The starting design is a 65-residue minibinder that lays two helices across the strands and loops of its target, the cell wall-active antibiotics response LiaF-like C-terminal domain-containing protein from Mucilaginibacter.

Target sequence: MNILSGTMTENTDESFNTATIFGEIKRTILSKDFKGGSVKNMFGNTELDFTQADITGNAVVNISQLFGQVTIAVPVDWRVETDVTHILSEMEDDRSYLVRKQRSNKILTLTGLSVFAAVEIVNSLED

Starting binder: NNDNKKETRKQVFKVRSFYQMLAPIAVIRLILYGGSEKDIKETLIILIILKLISKKIVKEIRKAN

Predicted complex (target, then binder):
């Protein structure tokens, strides 16, 4: 159980689960056949870095957050589909127009619930 | 300008964090004092106002940068 975290972790498994009450978690996914995972976030900041990961078809990440922020960095050749329910919550996609419009068989689907929160999609956490 | 984009993200993150932390204070007060229908409506109004203020500040930060 990780209640207070400003740690950065790397994940080589095909899936992940992370839960934060408050604090910051940065998780770098290194799997080349990522299948999915979950983010449970109450007051924290969760950064998921998929820029070194790969998927062979579809992967699903469930986001369940209250009063938090989730930032997801994806490779440029991934399509992102969003099916997250937002209540007083922001959904922002800060990727370029060309990246957002490309067709790809590599699909990351975001699901879940985001209340009084924010979800942001980027191509890099360090730019 | 990559440095400007990174700084803007940090500013937006700080603003969102501040206003998102105020929301549970309002909810905790509702729980502690017991929630009449009027108290629940007032809490919802406060949460909406807090979110609108946060969104406006974020918009101004992005316009300035």
């Amino acid at each position: 159980m990780n209640i207070l975290s400003g740690t950065m972790t790397e994940n080589t498994d095909e899936s992940f689960n992370t839960a934060t009450i408050f604090g910051e978690i940065k998780r770098t996914i290194l799997s080349k056949d990522f299948k999915g995972g979950s983010v449970k976030n109450m007051f924290g900041n969760t950064e998921l870095d998929f820029t070194q990961a790969d998927i062979t078809g579809n992967a699903v990440v469930n986001i369940s957050q209250l009063f938090g922020q989730v930032t997801i960095a994806v490779p440029v050749d991934w399509r992102v589909e969003t099916d997250v329910t937002h209540i007083l919550s922001e959904m922002e996609d800060d990727r370029s127009y060309l990246v957002r419009k490309q067709r790809s068989n590599k699909i990351l689907t975001l699901t879940g619930l985001s209340v009084f929160a924010a979800v942001e999609i980027v191509n890099s956490l360090e730019d | 300008n990559n440095d400007n984009k990174k700084e803007t993200r940090k500013q937006v993150f700080k603003v969102r964090s501040f206003y998102q932390m105020l929301a549970p204070i309002a909810v905790i007060r509702l729980i502690l004092y017991g929630g009449s229908e009027k108290d629940i409506k007032e809490t919802l109004i406060i949460l909406i106002i807090l979110k609108l203020i946060s969104k406006k500040i974020v918009k101004e930060i992005r316009k300035a940068n």

Every structure and outcome described here comes from computational prediction, and none is a laboratory measurement.

On the binder's first helix, F13, S17 and Q20 meet a polar patch around target N45 and Q69, while A23 and P24 rest against target F67 and F43, respectively. On the second helix, L47 and I48 cover target F116 and L88. Binder R16, K51 and R62 form salt bridges along an acidic stretch made of target E90, E92 and E120. Each mutant is built on, and compared with, the best design so far, called the baseline.

The double mutant D3K and S54Q is strongly favored by the calculation. Binder position 3 makes no lasting contact with either side chain. On the second helix, S54 also has no regular partner, but the longer glutamine reaches target E90 and forms a hydrogen bond. Elsewhere, binder R16 gains a salt bridge to target E120, and binder Y19 settles against target F67 and F116. The contacts point toward S54Q, but neither mutation is tested alone, so the credit cannot be divided. Both enter the baseline.

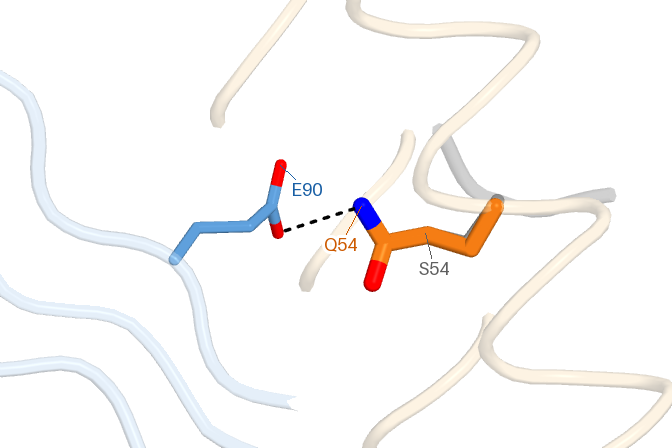
S54Q is shown with target E90, with the old side chain in gray, the new one in orange and the target residue in blue. These views use one predicted model apiece and draw its polar contacts as dashes; the description keeps to bonds found in a majority of the models.

P24A is expected to enhance affinity. The proline in the binder's first helix touches target F43, whereas alanine touches both F43 and F67. Nearby, binder Q20 and A23 gain contact with target F116, although binder S17 loses its hydrogen bond to target Q69. Proline cannot donate a backbone hydrogen bond, so alanine may allow a more regular helix to fit against these aromatic loops. The mutation is carried forward.

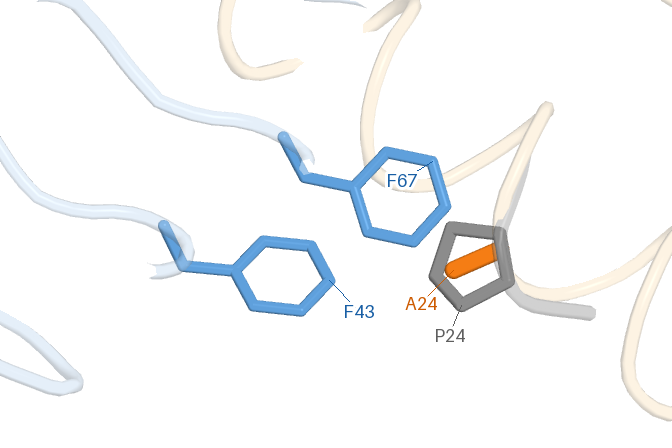
P24A is shown with target F43 and F67, the old binder superimposed on the new pose.

A23R is predicted to be severely damaging. The binder's alanine sits against target F67 and F116, and arginine abandons both for a salt bridge with target E90. Binder Q20 also shifts, leaving target F67 and G68 for A117. A long, charged side chain probably cannot fit where a methyl group meets aromatic rings, and the new ion pair does not appear to repay the disruption. The baseline keeps A23.

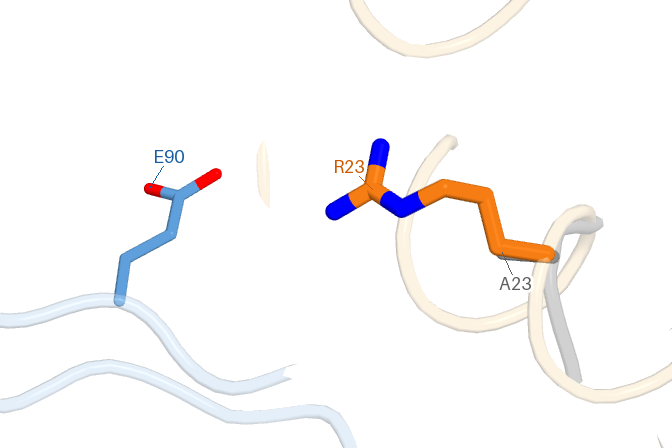
A23R is shown with target E90, the old binder superimposed on the new pose.

Q20N is expected to reduce affinity sharply. The binder's glutamine lies against target F67, G68 and F116 and hydrogen bonds to the backbone of G68 and F116. Asparagine engages only F67, through packing and a backbone hydrogen bond, and binder A24 loses its own contact with that target residue. Because the amide group is preserved, the likely cause is reach: asparagine is one methylene shorter. Q20 stays.

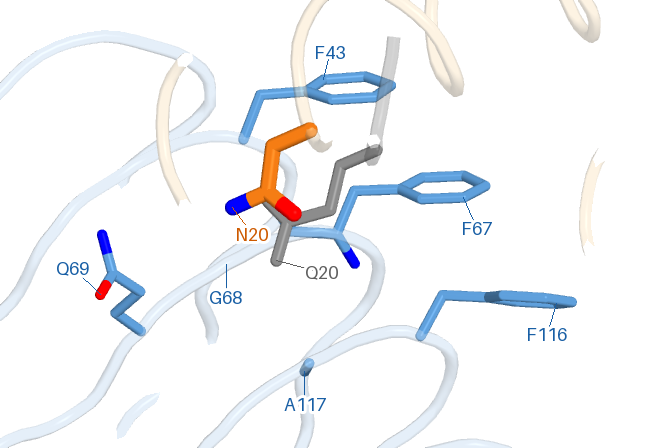
Q20N is shown among target F43, F67, G68, Q69, F116 and A117.

The calculation is indifferent to L50F. Leucine at this site on the binder's second helix only grazes target F116, and phenylalanine does the same. Extra hydrophobic surface seems to offer little when it lies at the margin of the interface, and the baseline is unchanged.

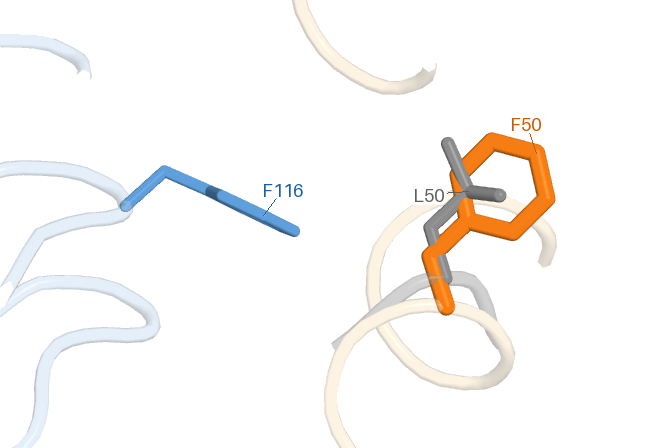
L50F is shown beside target F116.

Together, R16P and K55L are strongly disfavored by the calculation. In the baseline, binder R16 forms salt bridges with target E90, E92 and E120, hydrogen bonds to Q69 and rests on A118, while binder K55 lies against target E90. The mutant cannot be placed reliably on the target, so its contacts are unknown. Proline plausibly distorts the first helix, and both mutations remove positive charge facing an acidic surface, but their effects cannot be separated. Neither is kept.

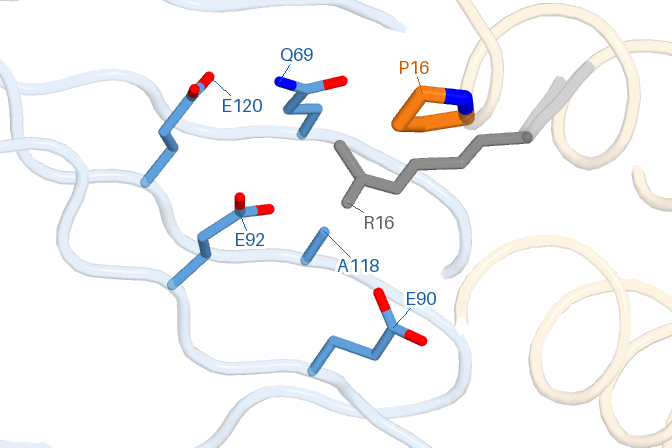
R16P is shown with target Q69, E90, E92, A118 and E120.

The mutant carrying F13R and K38E is predicted to be tolerated, with no clear gain. Arginine preserves the contact of binder F13 with target N45, adds a salt bridge to target E47, and meets target Q69 through packing and a backbone hydrogen bond. Binder position 38 has no consistent partner before or after. The added contacts do not explain the level result, and both mutations are left behind.

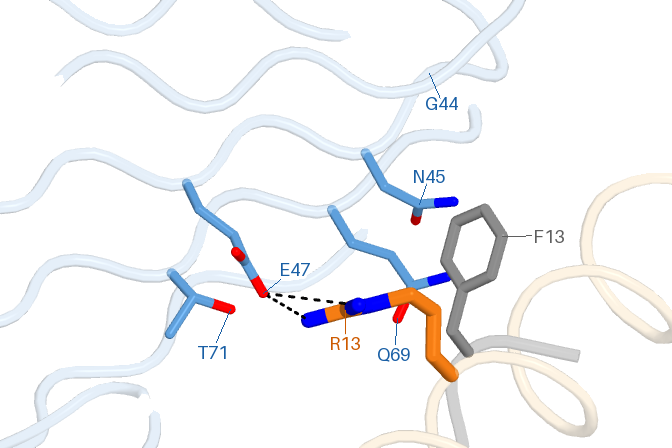
F13R is shown with target G44, N45, E47, Q69 and T71.

R9L is expected to leave affinity about the same. The binder's arginine leans on target L125 and hydrogen bonds to its backbone, whereas leucine lies against target E120. Binder R16 and R62 also lose their salt bridges to target E92, which suggests that those pairings are dispensable in this setting. The baseline retains R9.

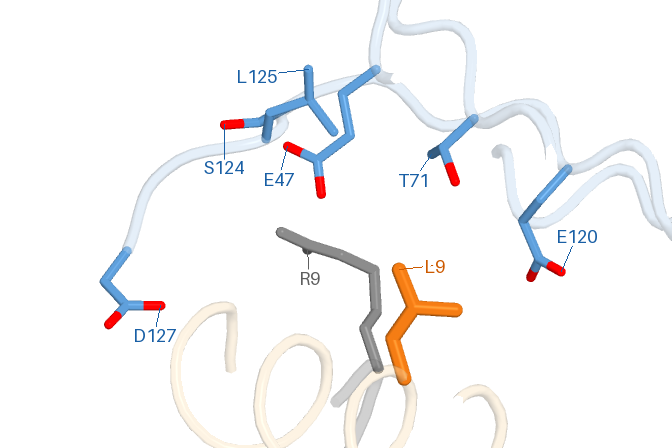
R9L is shown with target E47, T71, E120, S124, L125 and D127.

F13Q is predicted to be advantageous. The binder gives up the ring's contact with target N45 and gains a hydrogen bond from its own backbone to target Q69. Its neighbors adjust: binder R16 now lies against target Q69 and binder S17 hydrogen bonds to target N45, while binder Q20 loses its hydrogen bond to target G68 and its packing with F116. The new backbone bond is unlikely to be the whole explanation, since arginine at position 13 makes it too. A neutral, less bulky side chain may instead let the surrounding polar groups pair more comfortably. F13Q joins the baseline.

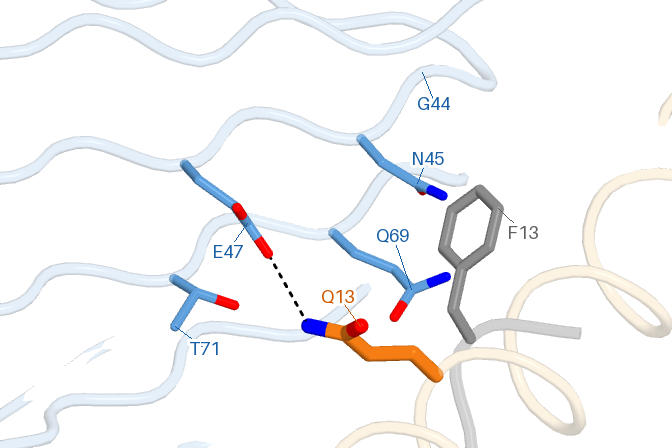
F13Q is shown with target G44, N45, E47, Q69 and T71.

Y19F is neither favored nor disfavored by the calculation. The binder's tyrosine rests on target F67 and F116, while phenylalanine, lacking the hydroxyl, only brushes F116. Binder Q20 meanwhile exchanges hydrogen bonds with target G44 and N45 for a bond to the G68 backbone. Close packing at position 19 therefore appears optional. Y19 remains.

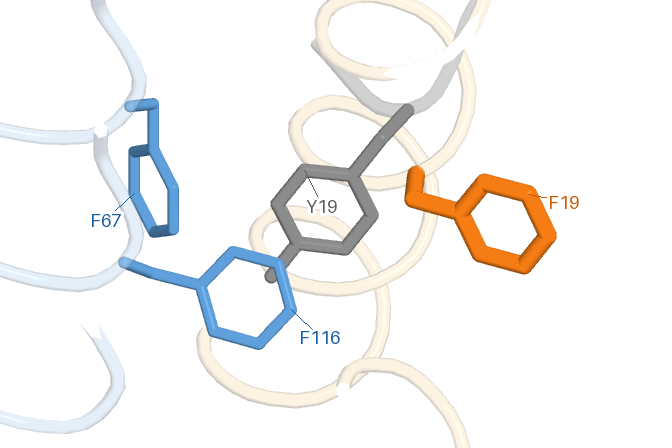
Y19F is shown beside target F67 and F116.

Q20E is expected to reduce affinity. In this baseline, the binder's glutamine hydrogen bonds to target N45 and Q69 and to the backbone of G44 and F67. Glutamate has nearly the same shape and still fits against F67 and G68, but of those hydrogen bonds only the link to Q69 survives. Binder Y19 also loses its packing with target F67 and F116. A carboxylate cannot donate hydrogen bonds as an amide does and is costlier to remove from water, which probably explains the loss. The mutation is discarded.

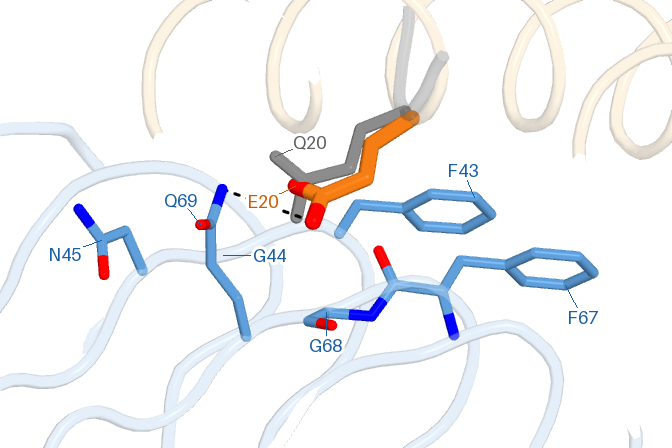
Q20E is shown among target F43, G44, N45, F67, G68 and Q69.

Combining R9M with Y19H has little predicted effect. Binder R9 contacts target E120 and the L125 backbone, whereas methionine only skims target V122 and L125. Histidine at binder position 19 likewise retains just a light touch on target F67 and F116. This agrees with the earlier tolerance at each position, and neither mutation is adopted.

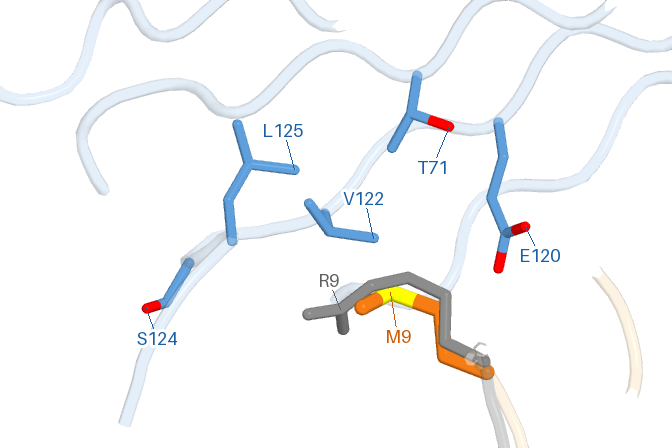
R9M is shown with target T71, E120, V122, S124 and L125.

I48M is predicted to be tolerated, without benefit. Isoleucine on the binder's second helix sits against target L88 and F116, but methionine makes only glancing contact with L88, and binder L44 loses its packing with target F116. The thinner packing carries no evident penalty, perhaps because this edge of the hydrophobic patch does not demand an exact fit. I48 is retained.

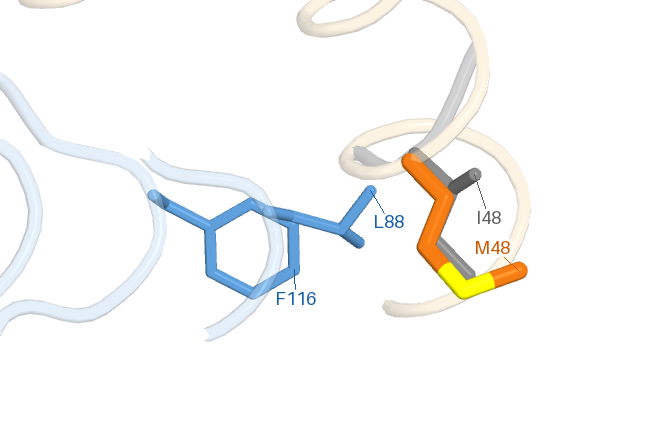
I48M is shown beside target L88 and F116.

R16Y is disfavored by the calculation. Tyrosine preserves the binder's packing against target Q69 and A118, and it touches and hydrogen bonds to target E90, but arginine's salt bridges to E90 and E92 are gone. Binder Q13 and S17 also lose hydrogen bonds to target Q69 and N45, respectively. Since the packing survives, the likely shortfall is positive charge next to the acidic stretch, together with the disturbed polar contacts. The baseline keeps R16.

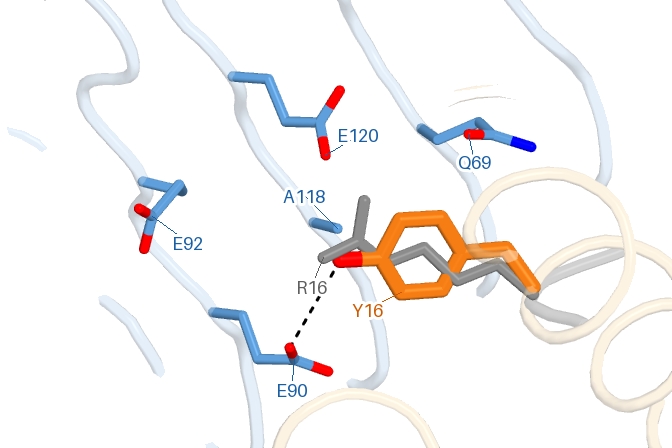
R16Y is shown with target Q69, E90, E92, A118 and E120.

With S17H, expected affinity hardly changes. The binder's serine hydrogen bonds to target N45 and Q69, while histidine merely brushes target F43 and Q69. Other residues may compensate, as binder Q13 takes up a hydrogen bond to target N45 and binder K10 forms a salt bridge with target E47. S17 stays in the baseline.

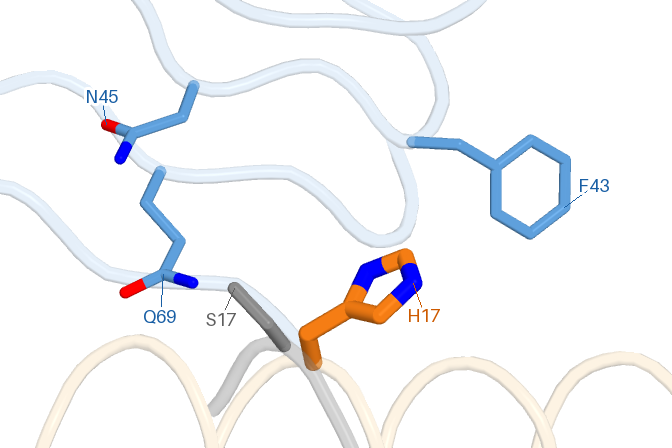
S17H is shown with target F43, N45 and Q69.

The double mutant S17M and K55R is predicted to be neutral. Methionine cannot reproduce the hydrogen bonds of binder S17 and only grazes target Q69. Arginine at binder position 55 keeps the lysine's packing against target E90 and adds a salt bridge to it, and binder K10 again pairs with target E47. Gains and losses may cancel, or both mutations may matter little. Neither is carried forward.

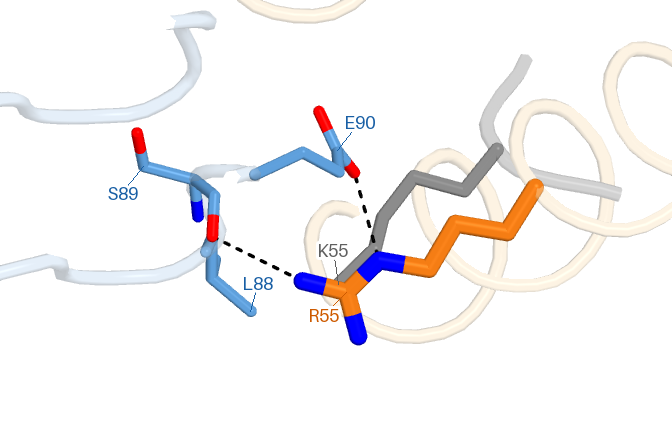
K55R is shown with target L88, S89 and E90.

The best design overall carries D3K, F13Q, P24A and S54Q. The calculation strongly favors it over the starting design and models its interface with confidence.

Final binder: NNKNKKETRKQVQKVRSFYQMLAAIAVIRLILYGGSEKDIKETLIILIILKLIQKKIVKEIRKAN

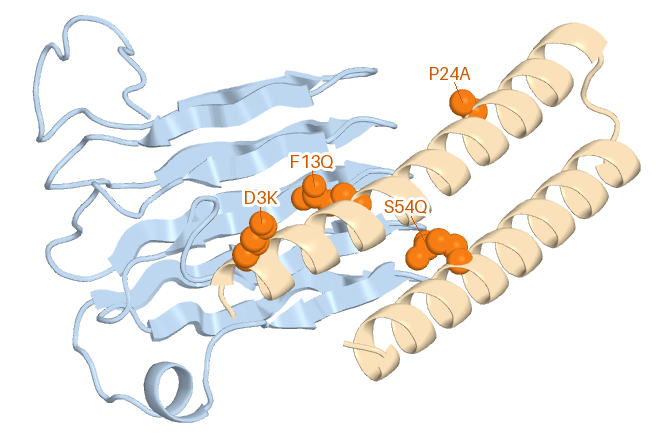
The whole final complex is shown with the target in pale blue, the binder in pale orange and the side chains that differ from the start as orange spheres.

Against this target, the predictions favor a binder that matches its polar, aromatic and acidic surfaces together. At the polar patch, they favor glutamine at binder position 20, apparently for its reach and its ability to donate hydrogen bonds around target G44, N45, F67 and Q69. Glutamine is also preferred to phenylalanine at binder position 13. Against target F43 and F67, they favor small side chains, with alanine at binder positions 23 and 24, while hydrophobic L44, L47 and I48 on the binder's second helix cover the adjoining surface around target F116. Facing target E90, E92 and E120, they favor arginine at binder position 16. Binder K51, Q54 and R62 also engage these glutamates in the model, although their individual contributions are untested.

Binder positions 9, 17, 19, 48 and 50 accept the substitutions tried with little predicted change. The predictions argue against shortening or acidifying Q20, removing the charge of R16, putting a large charged residue at position 23, and placing proline in the contacting stretch of the first helix. They give no reason to pursue an extra salt bridge for its own sake, especially at the expense of close packing against the target's aromatic rings.